Designing a minibinder for the copper chaperone CopZ

The binder covers a patch of clostridial CopZ where loops present leucine, isoleucine and proline side chains, bordered by charged residues and a neighbouring helix.

Target sequence: MKEMGCHCGGGLDQPREVTLKVAGMSCKHCQKAVEDALKNLEGVKDVQINLEQGIVKVKYNPIEVGLQEFKKAIEDAGYEVL

Starting binder: SEEEDEDMKEYIALRKKIARKMKEVKKKGENISFEEITKEFEDKREKFEDLFKEMKELFEENN

The 63-residue binder meets this surface with helices 1 and 4. All structures and binding effects here are computed predictions, not measurements. Each mutant is made from, and compared with, the current lead, initially the starting binder.

1. Problem: Binder Lys23, in helix 1, rests against target Ile63. Does the K23R mutant bind less well than the current lead? Solution: No, it is predicted to bind better, and K23R is carried forward. Arg23 keeps the Ile63 contact and adds salt bridges to target Asp13 and Glu64, probably because its broad guanidinium group can span both acids.

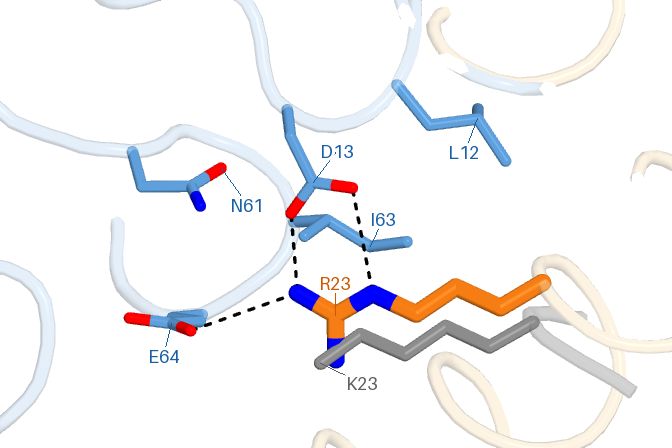
K23R near target Asp13, Ile63 and Glu64, with the old side chain gray, the new one orange and target residues blue. Throughout, dashed lines are the polar contacts of just the one model drawn; the discussion ignores those that don't recur across predictions.

2. Problem: Binder Lys26 (helix 1) lies against target Leu12, while Met55 and Phe59 (helix 4) graze target Ile63 and Leu12, respectively. What do K26M, M55L and F59W do to binding? Solution: They strengthen predicted binding, and all three join the current lead. Binder Met26, Trp59 and Leu58 now meet Leu12, while Leu55 brushes target Pro62 and Ile63. Fuller hydrophobic enclosure of Leu12 may explain the gain, though no single substitution can be credited.

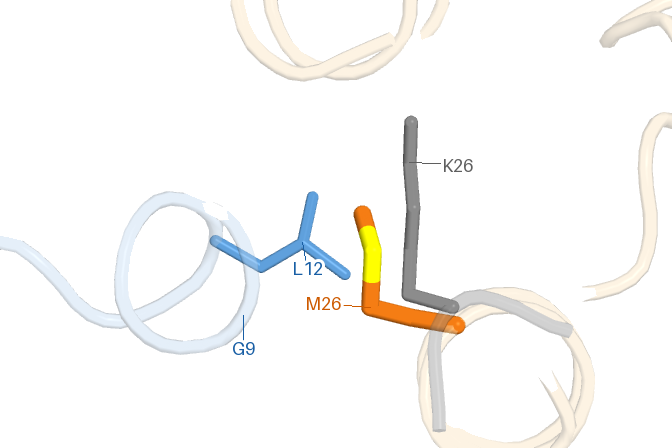
K26M near target Gly9 and Leu12.

3. Problem: Binder Ile12, in helix 1, touches target Glu69. Would I12Y bind better or worse? Solution: Far worse, by prediction. Tyr12 still touches Glu69, but binder Met8 loses target Gln68. The bulky ring may disturb neighbouring packing.

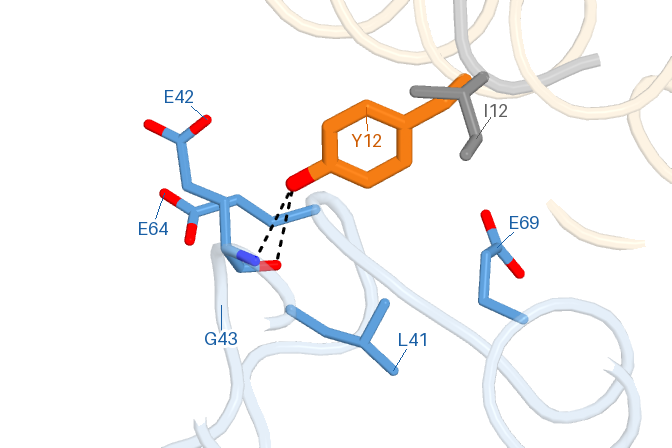
I12Y near target Glu42, Glu64 and Glu69.

4. Problem: Binder Glu4 grazes target Lys72, Arg23 bridges target Asp13 and Glu64, and Leu58 covers target Leu12, Pro62 and Ile63. Does the mutant with E4I, R23M and L58N gain or lose affinity? Solution: It loses much of its predicted affinity. No reliable bound arrangement emerges, so blaming lost salt bridges and hydrophobic cover is conjecture.

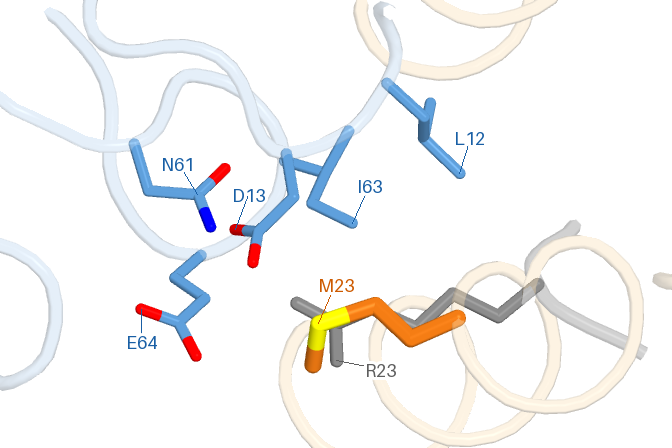
R23M near target Asp13, Ile63 and Glu64.

5. Problem: Binder Glu54, in helix 4, skims target Pro62, Val65, Gly66 and Leu67. Does E54M bind less well than the current lead? Solution: Yes, it is modelled to bind less well. Met54 finds no lasting contact, and binder Met8 loses target Glu69. The local contacts do not readily explain the decline.

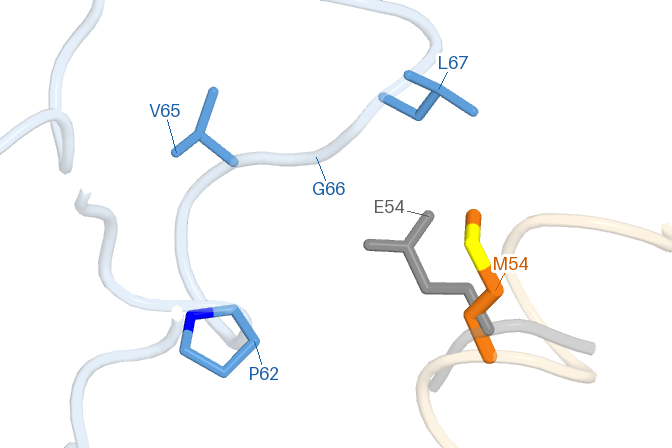
E54M near target Pro62, Val65, Gly66 and Leu67.

6. Problem: Binder Asn62, in helix 4, sits against target Gly11 and Leu12. What does N62L do to binding? Solution: It greatly weakens predicted binding. Leucine keeps both contacts, but distant binder Met8 loses target Gln68 and Glu69. A small polar residue may suit this loop better, though the contacts leave the cause unclear.

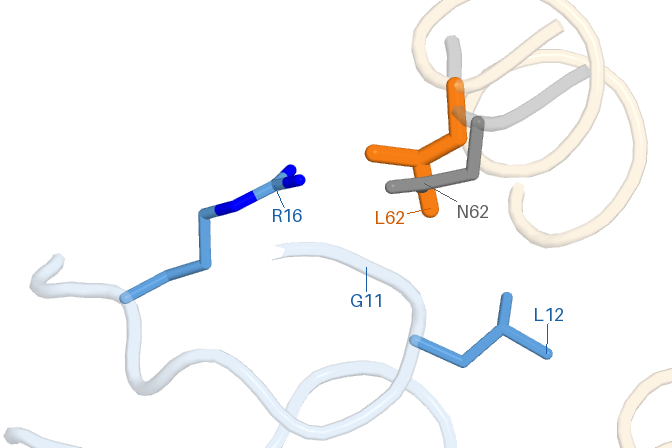
N62L near target Gly11, Leu12 and Arg16.

7. Problem: Binder Glu4 grazes target Lys72, Tyr11 lies across target Gln68 and Glu69, and Glu61 pairs with target Arg16. Would the mutant with E4F, Y11R and E61G bind better or worse? Solution: Much worse, as computed. Phe4 only grazes Lys72, Arg11 keeps Gln68 and forms a salt bridge with Glu69, and Gly61 has no steady partner. Binder Met8 also loses Gln68. The new charge pair may not repay losing the tyrosine ring and the Arg16 bridge.

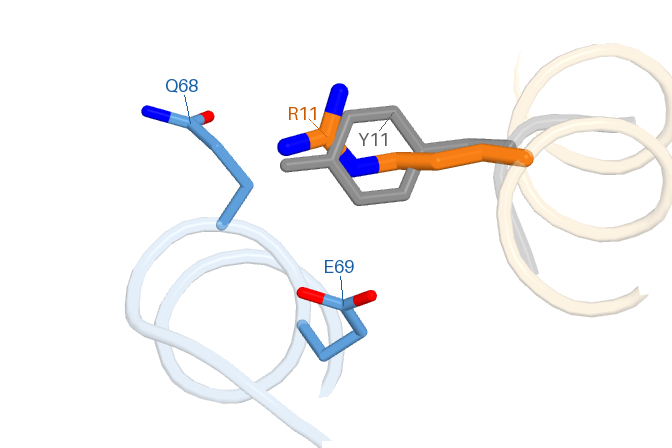
Y11R near target Gln68 and Glu69.

8. Problem: Binder Lys16, in helix 1, forms a salt bridge with target Glu42. Does K16G gain or lose affinity? Solution: It loses predicted affinity. Gly16 makes no stable contact. The missing bridge is a likely cause, and glycine may also loosen the helix.

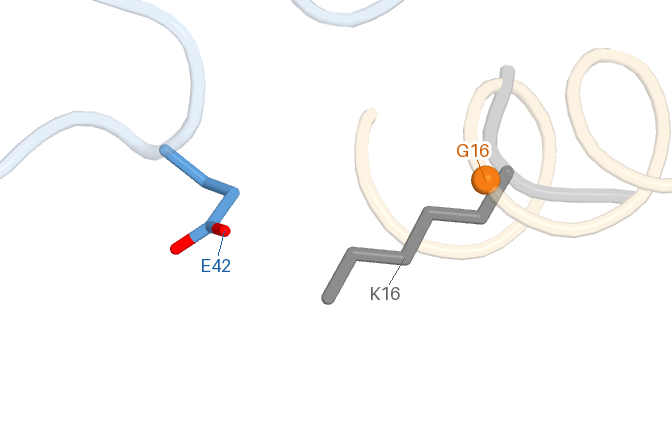
K16G near target Glu42.

9. Problem: Binder Tyr11 contacts target Gln68 and Glu69, Leu55 brushes target Pro62 and Ile63, and Trp59 covers target Leu12. Does the mutant with Y11F, L55R and W59L bind less well? Solution: Yes, far less well in the prediction. Phe11 keeps only Gln68, Leu59 retains Leu12, and Arg55 hydrogen-bonds to the backbone of Pro62 and Ile63. The binder shifts, gaining contacts through its Ile12 and Arg15 but breaking the bridge from its Asp5 to target Lys72. The new bonds may come at the expense of overall fit.

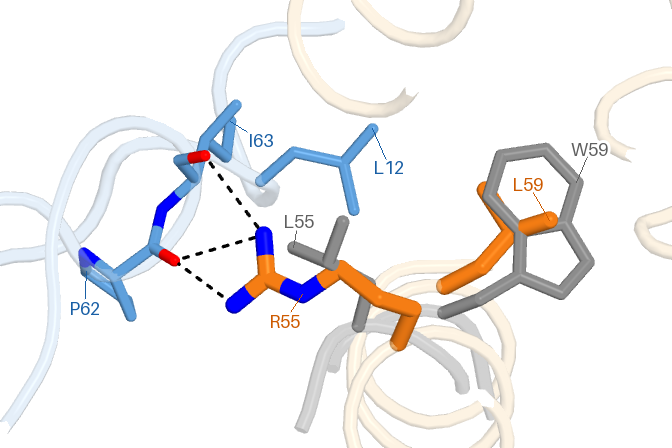
L55R and W59L near target Leu12, Pro62 and Ile63.

10. Problem: In binder helix 1, Asp5 pairs with target Lys72 near the like-charged Asp76, Met8 touches target Gln68, Glu69 and Lys72, and Ile12 meets Glu69. What do D5L, M8L and I12M do to binding? Solution: They sharply weaken modelled binding. Binder Leu5 has no steady contact, Leu8 scarcely reaches Lys72, and Met12 only skims Glu69. Lost packing and charge pairing probably outweigh any relief from repulsion.

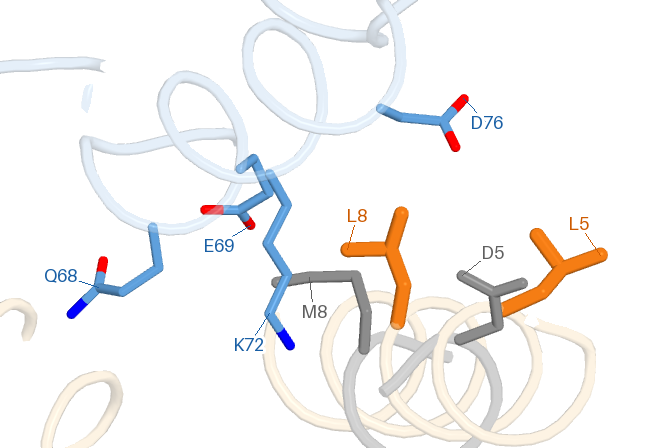
M8L and D5L near target Gln68, Glu69, Lys72 and Asp76.

11. Problem: Binder Met22 touches target Leu12 and Ile63, Met26 also meets Leu12, and Glu61 pairs with target Arg16. Would the mutant with M22D, M26F and E61Y bind better or worse? Solution: It is expected to bind far worse. Its placement is too uncertain to assign contacts. Putting a charge against hydrophobic residues and removing a salt bridge are both plausible costs.

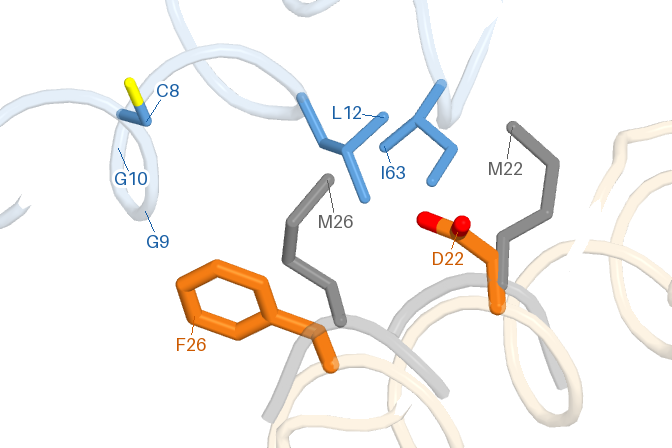
M22D and M26F, overlaid on the current lead's pose, near target Leu12 and Ile63.

12. Problem: Binder Arg23 bridges target Asp13 and Glu64, while Glu54 and Leu55 lightly touch the target around Pro62. Does the mutant with R23N, E54D and L55D gain or lose affinity? Solution: Computed affinity falls steeply. Asn23 hydrogen-bonds to target Asp13 and the Leu12 backbone, Asp54 bonds to target Gln68, and Asp55 lacks a steady partner. The binder shifts, and its Asp5 parts from target Lys72. The new hydrogen bonds seem poor replacements for the salt bridges.

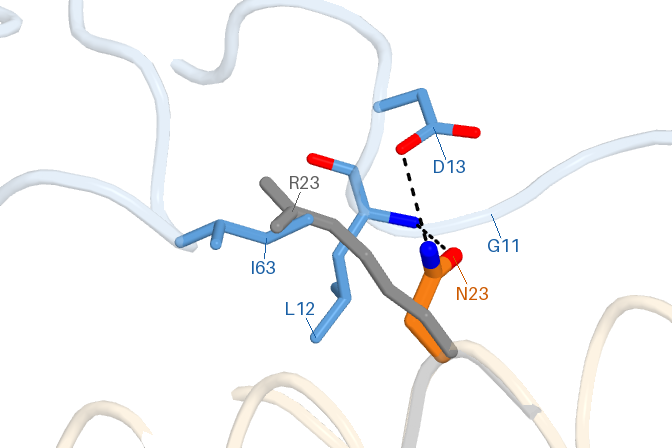
R23N near target Leu12, Asp13 and Ile63, with the old binder overlaid on the new pose.

13. Problem: Binder Lys16 pairs with target Glu42, Met22 spans target Leu12 and Ile63, and Asn62 meets target Gly11 and Leu12. Does the mutant with K16M, M22I and N62E bind less well? Solution: Yes, predicted binding is far weaker. Met16 touches target Glu42 and Glu64 without a salt bridge, Ile22 reaches only Ile63, and Glu62 keeps the old contacts. Ile63 also exchanges binder Arg23 for Arg15 and Leu55 as packing partners. The lost bridge and thinner cover over Leu12 may both contribute.

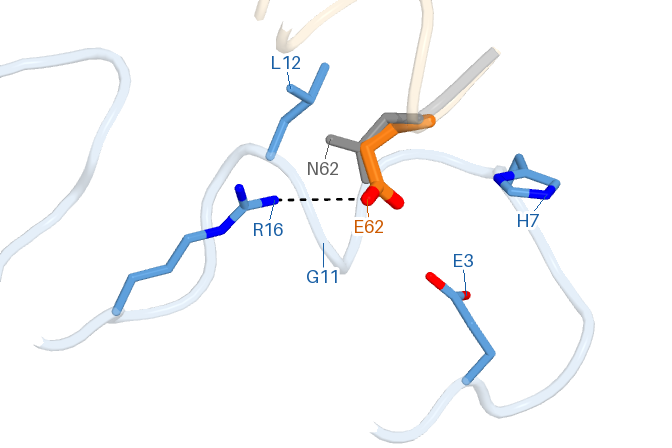
N62E near target Gly11, Leu12 and Arg16.

14. Problem: Binder Arg15 hydrogen-bonds to the target Pro62 backbone, lies along Glu64 and Val65, and pairs with Glu69. Binder Asp5 and Glu61 pair with target Lys72 and Arg16. What do D5S, R15K and E61Q do to binding? Solution: They greatly weaken computed binding. Ser5 disengages, Gln61 holds Arg16 by a hydrogen bond, and Lys15 keeps only Glu64 and Glu69. Lysine seems unable to reproduce arginine's network, though the lost salt bridges may matter as much.

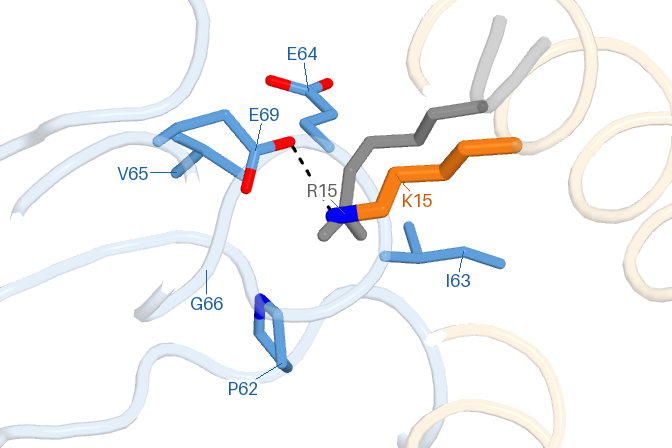
R15K near target Pro62, Glu64, Val65 and Glu69.

15. Problem: Binder Ala19 sits against target Ile63, Met22 spans target Leu12 and Ile63, and Leu55 brushes target Pro62 and Ile63. Would the mutant with A19L, M22I and L55D bind better or worse? Solution: Far worse, the prediction says. It yields no dependable pose, so crowding and an unpaired charge near Ile63 are only possible explanations.

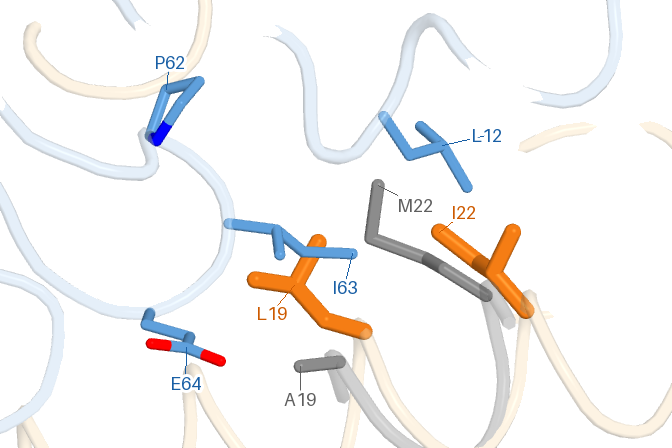
A19L and M22I, overlaid on the current lead's pose, near target Leu12 and Ile63.

16. Problem: Binder Tyr11 covers target Gln68 and Glu69, Glu61 pairs with target Arg16, and Asn62 meets target Gly11 and Leu12. Does the mutant with Y11G, E61D and N62T gain or lose affinity? Solution: It suffers a large predicted loss. Asp61 and Thr62 preserve their contacts, but binder Gly11 makes no steady one. Losing the ring is a plausible cause, though it is not tested alone.

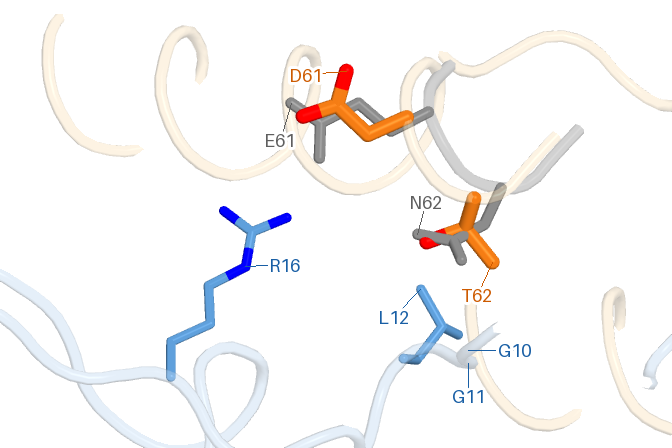
N62T and E61D near target Gly11, Leu12 and Arg16.

The best design is mutant 2, which carries K23R, K26M, M55L and F59W. Its interface is confidently modelled, and it is predicted to bind far better than the start.

Final binder: SEEEDEDMKEYIALRKKIARKMREVMKKGENISFEEITKEFEDKREKFEDLFKELKELWEENN

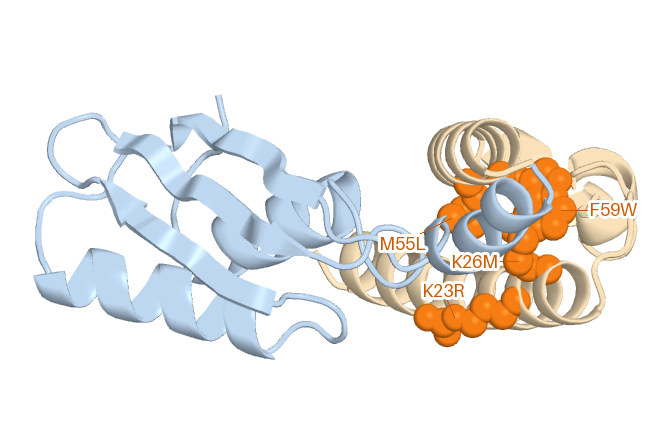
The final complex, with the target pale blue, the binder pale orange and side chains that differ from the start as orange spheres.

The predictions favor hydrophobic cover over target Leu12, Pro62 and Ile63. The binder supplies it with a small Ala19 and the larger Met22, Met26, Leu58 and Trp59, with Leu55 at the margin.

Around that patch, they favor complementary charges. Binder Arg23, reaching target Asp13 and Glu64, and binder Lys16, paired with target Glu42, are supported by single substitutions. Binder Arg15, Asp5 and Glu61 pair with target Glu69, Lys72 and Arg16, respectively, but are tested only in combinations. Against the target helix, the favored design keeps the packing of binder Met8, Tyr11 and Ile12.

On the binder, the predictions argue against tyrosine at 12, glycine at 16, methionine at 54 and leucine at 62. Less directly, they discourage charges at 22 or 55 and extra bulk at 19. They also suggest that added hydrogen bonds are a poor bargain when the binder shifts and gives up established salt bridges.